# Recognizing the charged sheet of a HicA toxin

A protein surface rich in arginine, lysine and histidine poses a problem: these groups are well served by water, and a partner must compensate for whatever water it displaces. The target, a type II toxin-antitoxin HicA family toxin from an unclassified Acidovorax, presented such groups among small nonpolar side chains on its strands and loops.

Target sequence: MKHCRLAFKQLKEELPELQITRLRQKKHLVYELRLGDVVRHLAVSVSPKNYDHATIRVVREAKQLLGITK

Starting sequence of the 94-residue minibinder: QLELLDAKELLAAMKKYLGPEVLRAFKEYFMKTFKKKGGSKLTLEEFNEIFDKIEDEVSEEQEDFFYAVYSAFYNLYYYGPDISADFYYFFKNF

Predicted starting complex, target first:
């Protein structure tokens, strides 16, 4: 869960208009990511098996879903 | 690139990135549920339960791929066509 909090902090710093809503909190976390008219869903682990770089991976996947390639 | 796939592309990505054993498990859980419901569309929570079960087959090295596939599923479920019918059609032919 720390990795999600850190990832979303970074994402909001880079994308100030990004809206993040948690849709599911069970074995898997699912978030709705809204940037303008683009709406995407991101599934993430509650407890990643590898915490090294877990934050970076969440940031990368969120950006890819939103169509941001850098 | 897993952002917006159709059902066939999603299953192909599952096989490619998670392996044929994970795809087979997904097929088995999906088909069992679909047939039990008399061929009715699975709910989002029913799919979530299937993904909960197949995660046990996923290695530590595949974890990122699993969540990428799961995210692609969520986006297909919300914004694509009737995904249950498409999965059934694909699996019945394979």
């Amino acid at each position: 869960m720390k990795h999600c909090r850190l990832a979303f902090k970074q994402l909001k710093e880079e994308l100030p208009e990004l809206q993040i809503t948690r849709l599911r909190q069970k074995k898997h976390l699912v978030y709705e990511l809204r940037l303008g008219d683009v709406v995407r869903h991101l599934a993430v682990s509650v407890s990643p098996k590898n915490y090294d770089h877990a934050t970076i991976r969440v940031v990368r996947e969120a950006k890819q879903l939103l169509g941001i390639t850098k | 690139q897993l952002e917006l796939l159709d059902a066939k592309e999603l299953l192909a990505a599952m096989k490619k990135y998670l392996g044929p054993e994970v795809l087979r498990a997904f097929k088995e859980y999906f088909m069992k549920t679909f047939k039990k419901k008399g061929g009715s569309k699975l709910t989002l929570e029913e799919f979530n339960e299937i993904f909960d079960k197949i995660e046990d087959e996923v290695s530590e090295e595949q974890e990122d791929f699993f969540y990428a596939v799961y995210s692609a599923f969520y986006n297909l479920y919300y914004y694509g066509p009737d995904i249950s019918a498409d999965f059934y059609y694909f699996f019945k032919n394979f």

All structures and outcomes here came from comparing predicted interfaces, and none was measured. Each trial made swaps in the parent, the best binder so far.

## Helix 3 and the amino-terminal loop

Trial 1 made E45D in binder helix 3. The starting design had no reliable docked position, so none of its residues had assignable contacts. The shorter acid was computed to be neutral and was not kept. The pose stayed uncertain.

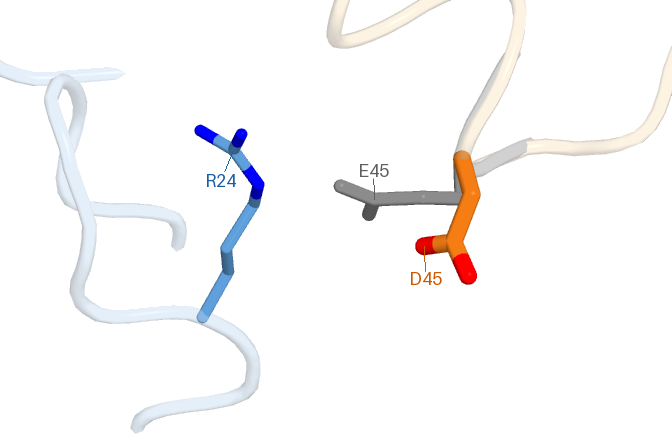
Binder swap E45D near target R24, with the old side chain gray, the new one orange and target residues blue. Each close-up shows one of several predicted models, with close polar atoms joined by dashes; a bond that most other predictions lack is treated as absent in the text.

Trial 2 combined D6N in the amino-terminal loop with D56K in helix 3. Removing these acids was expected to make little difference, and the parent stayed. Again, no dependable pose emerged.

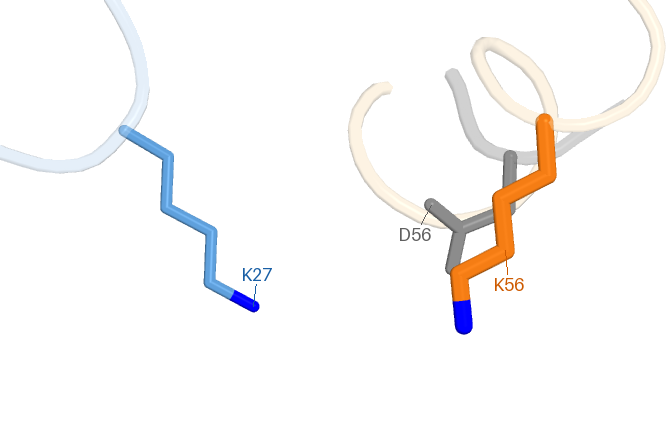
Binder swap D56K near target K27.

## Helix 4 and the strand face

Trial 3 paired L2V in the loop with Y74F in helix 4, removing a methylene and a hydroxyl. The pair was computed to be unfavorable and was dropped, with no contacts to explain why.

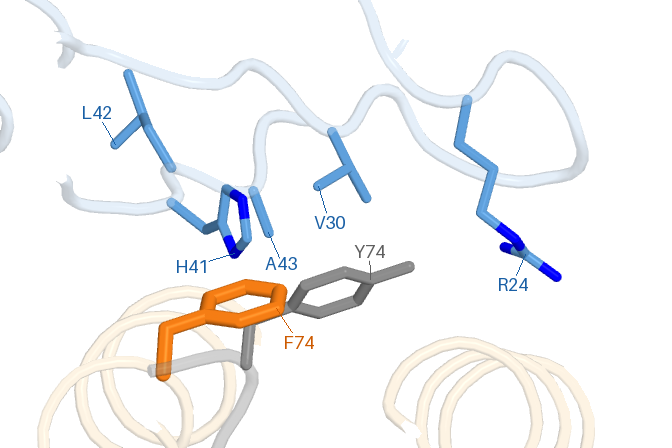
Binder swap Y74F near target R24, V30, H41, L42 and A43.

Trial 4 combined Y74F with Y70R, one helical turn away. This was expected to hurt and was discarded. Arginine may have suited a basic target poorly, but the pose was unresolved and neither swap was isolated.

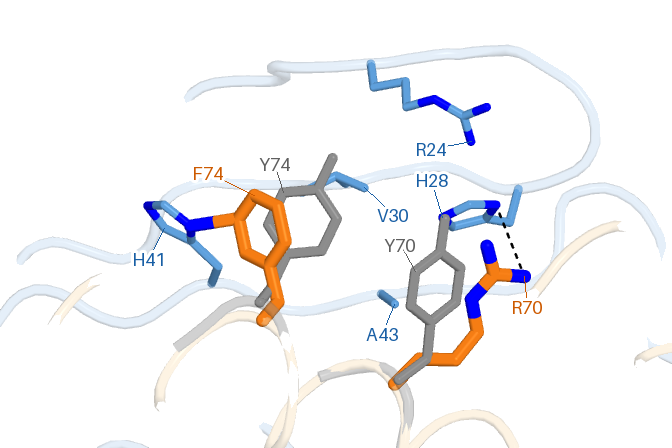
Binder swaps Y70R and Y74F near target R24, H28, V30, H41 and A43.

Trial 5 made E3D in the loop, E55Q in helix 3 and Y74W. The computed effect was negligible, so the parent remained. A pose did appear: binder W74 lay against target L23, R24, V30 and H41, Q55 hydrogen-bonded to target H28, and D3 grazed target L65. Defined contacts alone did not ensure a predicted gain.

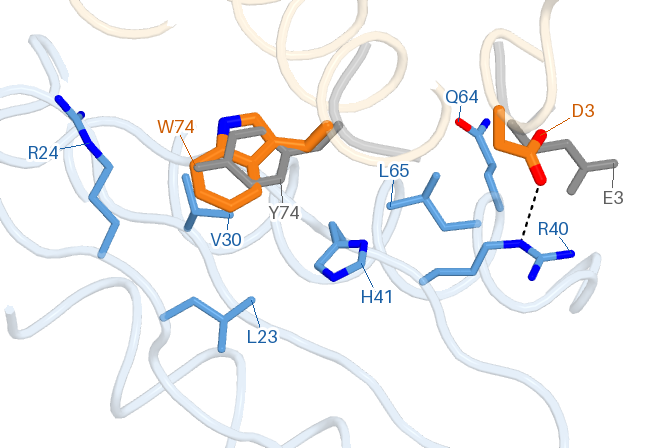
Binder swaps Y74W and E3D with target L23, R24, V30, R40, H41, Q64 and L65.

Trial 6 joined Q1M at the terminus with D52A in helix 3. These less polar replacements were computed to be unfavorable and were left behind. Without a settled pose, the cause was unclear.

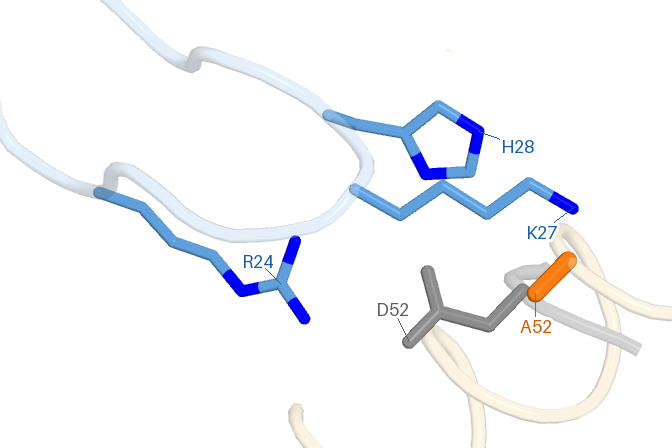
Binder swap D52A near target R24, K27 and H28.

Trial 7 replaced two helix 4 tyrosines through Y70V and Y74S. The pair was expected to help greatly and gave the new parent. Binder V70 rested on target H28 and A43, while S74 hydrogen-bonded to target H41. Less bulk plausibly let the helix settle against the sheet, although the credit could not be divided.

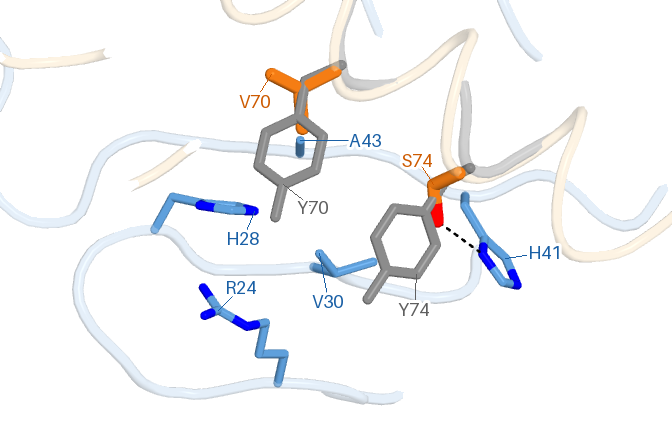
Binder swaps Y70V and Y74S with target R24, H28, V30, H41 and A43.

Trial 8 made E3L and S74H. Binder E3 had touched target L65, and S74 had bonded to target H41. The combination was computed to be unfavorable and was not retained. L3 lay against target R40, and H74 touched target V30 and H41 without the hydrogen bond. Binder V70 also lost target H28, suggesting that the larger ring may have shifted the helix.

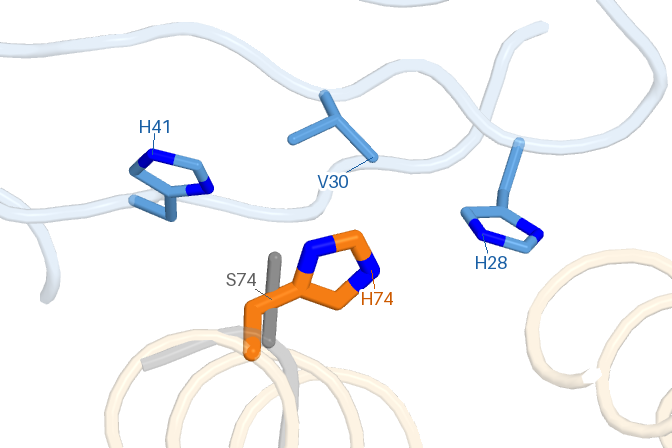
Binder swap S74H with target H28, V30 and H41.

## The basic rim

Trial 9 made E63F in helix 4. The glutamate had touched target P48, hydrogen-bonded to the backbone of target K49 and N50, and formed a salt bridge with target R57. No appreciable change was predicted, and E63 stayed. The phenylalanine leaned on target S45 and K49, so nonpolar contact perhaps offset the lost polar bonds.

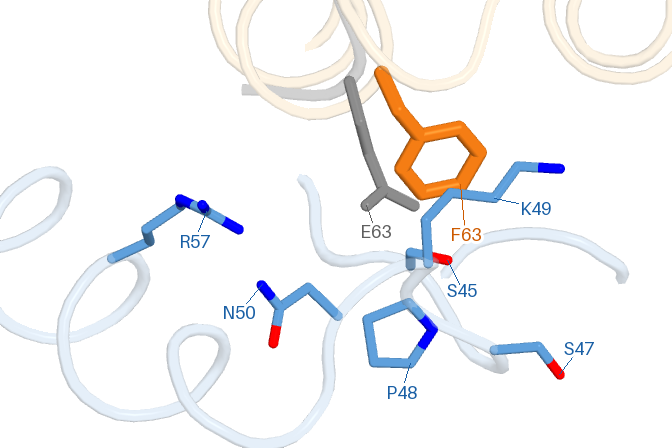
Binder swap E63F with target S45, S47, P48, K49, N50 and R57.

Trial 10 made N48S in helix 3, where asparagine had touched target R24 and hydrogen-bonded to target H28. This lone swap was computed to be favorable and entered the parent. Serine kept only the R24 contact. The contacts did not explain the gain, though a smaller residue may have eased crowding.

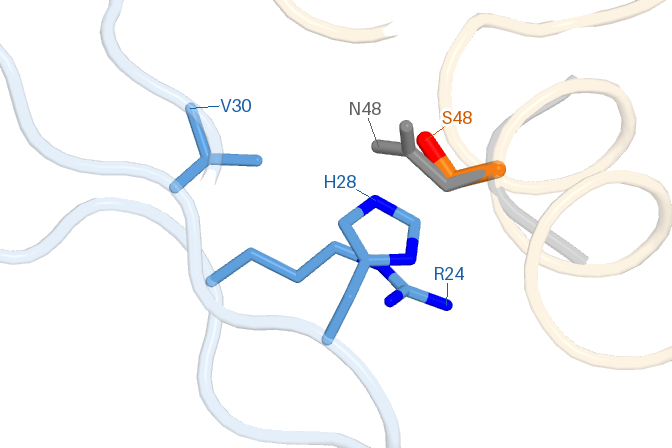
Binder swap N48S with target R24, H28 and V30.

Trial 11 combined D52S with N75G and Y78N in helix 4. Binder D52 had formed a salt bridge with target R24, touched K27 and hydrogen-bonded to H28. Binder N75 had bonded to the backbone of target H41, on which Y78 rested. The set was expected to hurt severely and was dropped. The pose became uncertain, probably because both helices lost anchors at once.

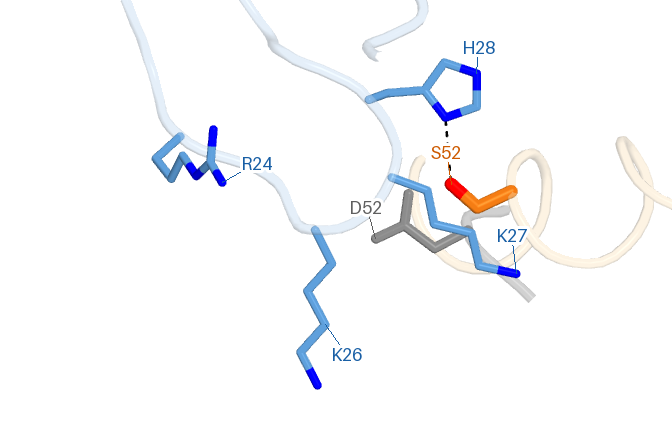
Binder swap D52S near target R24, K26, K27 and H28.

Trial 12 made D52Y and E55Q. Binder D52 had linked target R24 and H28, whereas E55 had only brushed target K27, S45 and K49. Computed to be strongly unfavorable, the pair was rejected. No reliable pose survived. The better-connected D52 was the likelier source, since tyrosine added bulk and removed the charge facing the arginine.

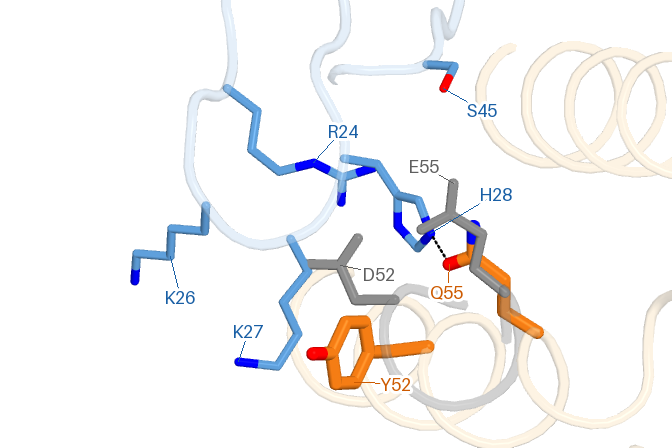
Binder swaps D52Y and E55Q near target R24, K26, K27, H28 and S45.

Trial 13 made V70E, replacing the valine that lay on target H28 and A43. The swap was expected to hurt badly, and valine stayed. Binder E70 hydrogen-bonded to target H28, and other polar contacts appeared, but binder D52 lost its bond to the H28 backbone. In this parent, accommodating the acid may have disturbed its neighbors.

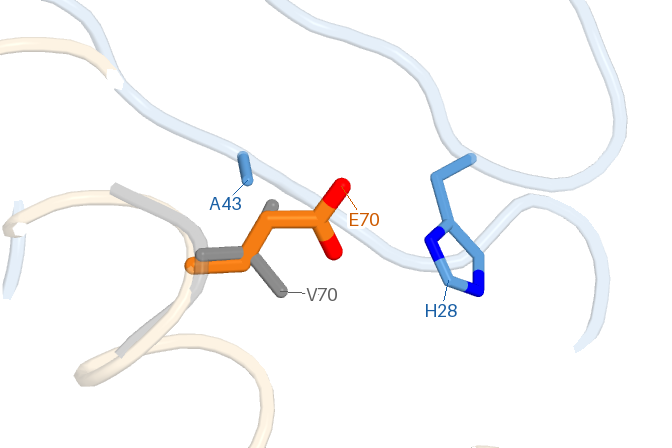
Binder swap V70E with target H28 and A43.

Trial 14 paired E45M with E63S. Binder E45 had formed a salt bridge with target R24, and E63 had engaged target P48, K49 and R57. The result was computed to be highly unfavorable and was set aside. The pose was no longer defined, plausibly because two separate basic patches lost acidic partners.

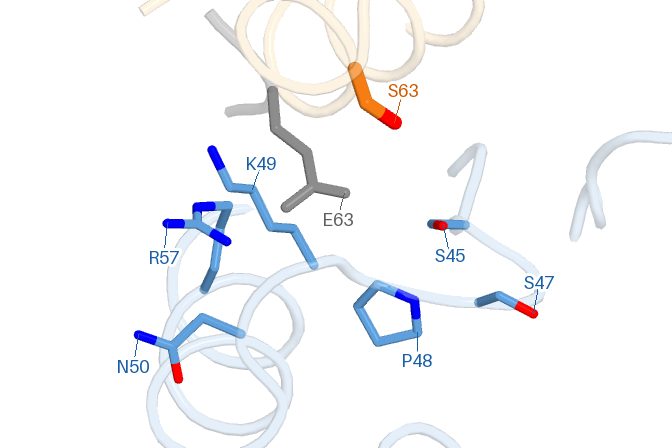
Binder swap E63S near target S45, S47, P48, K49, N50 and R57.

## Around target R40, H41 and H28

Trial 15 made L4W in the loop, where leucine had rested on target R40. Expected to hurt, the swap was not kept. Tryptophan found no lasting contact, so the larger ring apparently forfeited the leucine's packing without replacing it.

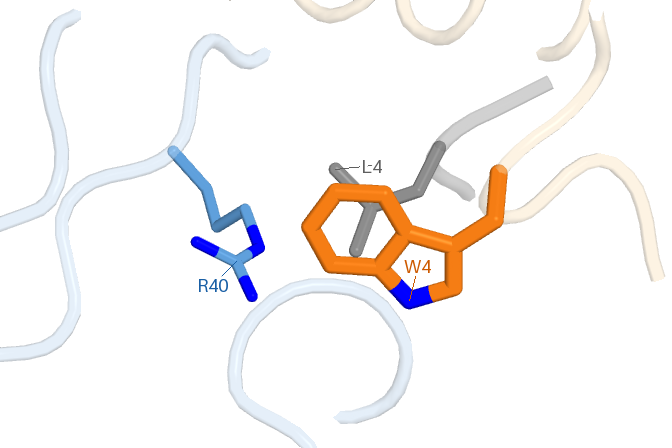
Binder swap L4W near target R40.

Trial 16 made E49D, E55D and Y67M. Binder E49 had paired with target R24, E55 had skimmed target K27, S45 and K49, and Y67 in helix 4 had covered target H28, A43, V44 and S45. Together the swaps were computed to be favorable and were carried forward. D49 and M67 kept their predecessors' partners, while D55 formed salt bridges with target K27 and K49 and hydrogen-bonded to H28. A shorter acid and a flexible methionine may have allowed a closer fit, though no swap was isolated.

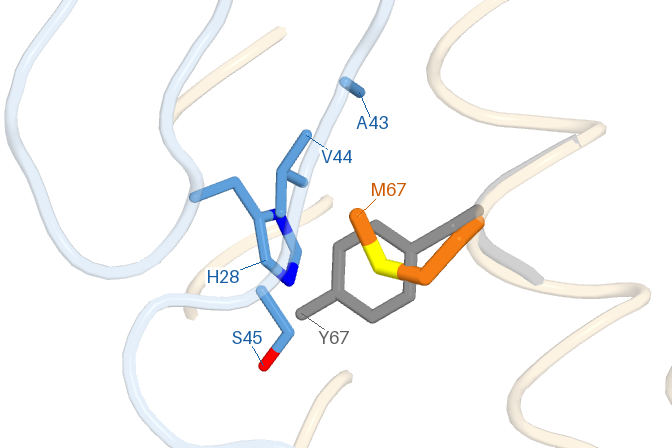
Binder swap Y67M with target H28, A43, V44 and S45.

Trial 17 combined E3L with V70E. Binder E3 had scarcely reached target Q64, and V70 now touched only target A43. The pair was expected to help and became the parent. L3 met target L65, E70 hydrogen-bonded to target H28, and binder L44 gained target L23, V30 and H41. Binder D52 gave up its bond to the H28 side chain but kept the backbone one. Both swaps had appeared in unfavorable trials, so their value seemed to depend on context, perhaps including the replacement of nearby binder Y67.

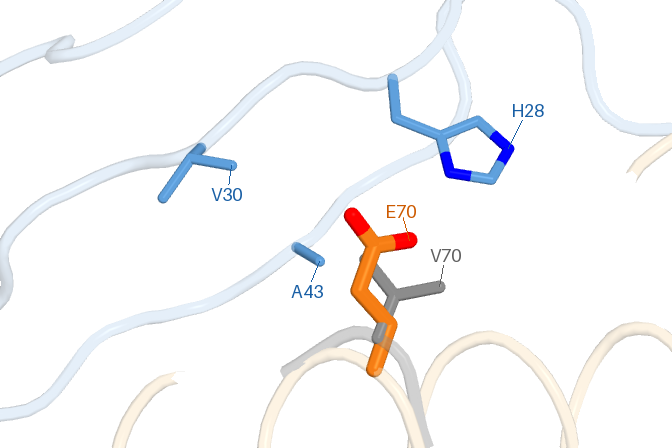
Binder swap V70E with target H28, V30 and A43.

Trial 18 made D64G, F66H and Y79W, all in helix 4. Binder D64 had formed a salt bridge with target R57, and F66 had touched target H28. Y79 had hydrogen-bonded to target E32 and H41 while lying on V39 and R40. The trio was computed to be very unfavorable and was discarded. H66 kept its contact, but G64 and W79 only grazed the target, and binder L44 lost its packing. Losing the carboxylate and the hydroxyl probably contributed, as may glycine's weak helix preference.

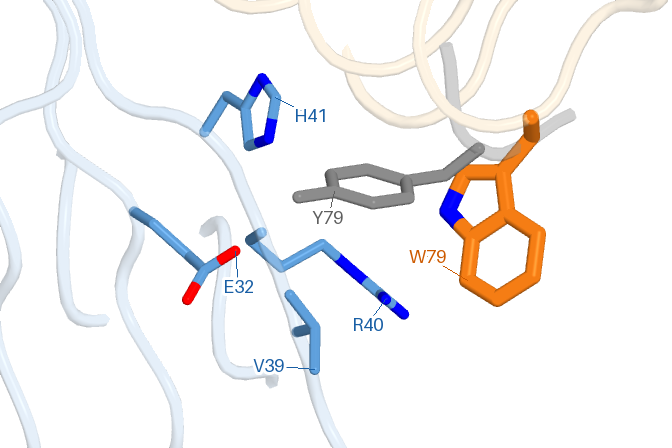
Binder swap Y79W with target E32, V39, R40 and H41.

## The whole interface

The best design came from trial 17 and carried E3L, N48S, E49D, E55D, Y67M, Y70E and Y74S. It was computed to be far more favorable than the start, with a confidently predicted interface.

Final sequence: QLLLLDAKELLAAMKKYLGPEVLRAFKEYFMKTFKKKGGSKLTLEEFSDIFDKIDDEVSEEQEDFFMAVESAFSNLYYYGPDISADFYYFFKNF

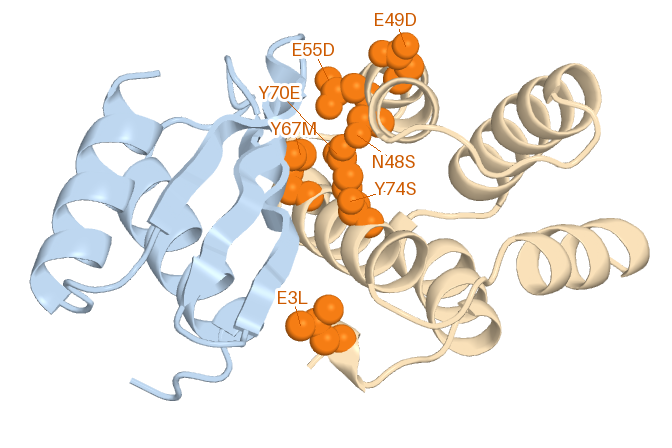
The final complex, with the target pale blue, the binder pale orange and side chains that differ from the start as orange spheres.

The predictions favored acids along binder helix 3, with E45, D49, D52, D55 and D56 facing target R24, K26, K27 and K49. On helix 4, D64 paired with target R57, while position 63 tolerated phenylalanine.

Against the sheet, they favored small serines at binder positions 48 and 74, flexible M67 over target A43 to S45, and L44 on target L23 and V30. Binder S74, N75 and Y79 supplied hydrogen bonds around target H41. Position 70 suited valine in one setting and glutamate in another.

The predictions argued against rings at binder position 74, tryptophan at 4, and combinations that removed D52, several acids, or the polar groups around target H41. Since many swaps came in groups, the overall pattern was better supported than any one residue's share.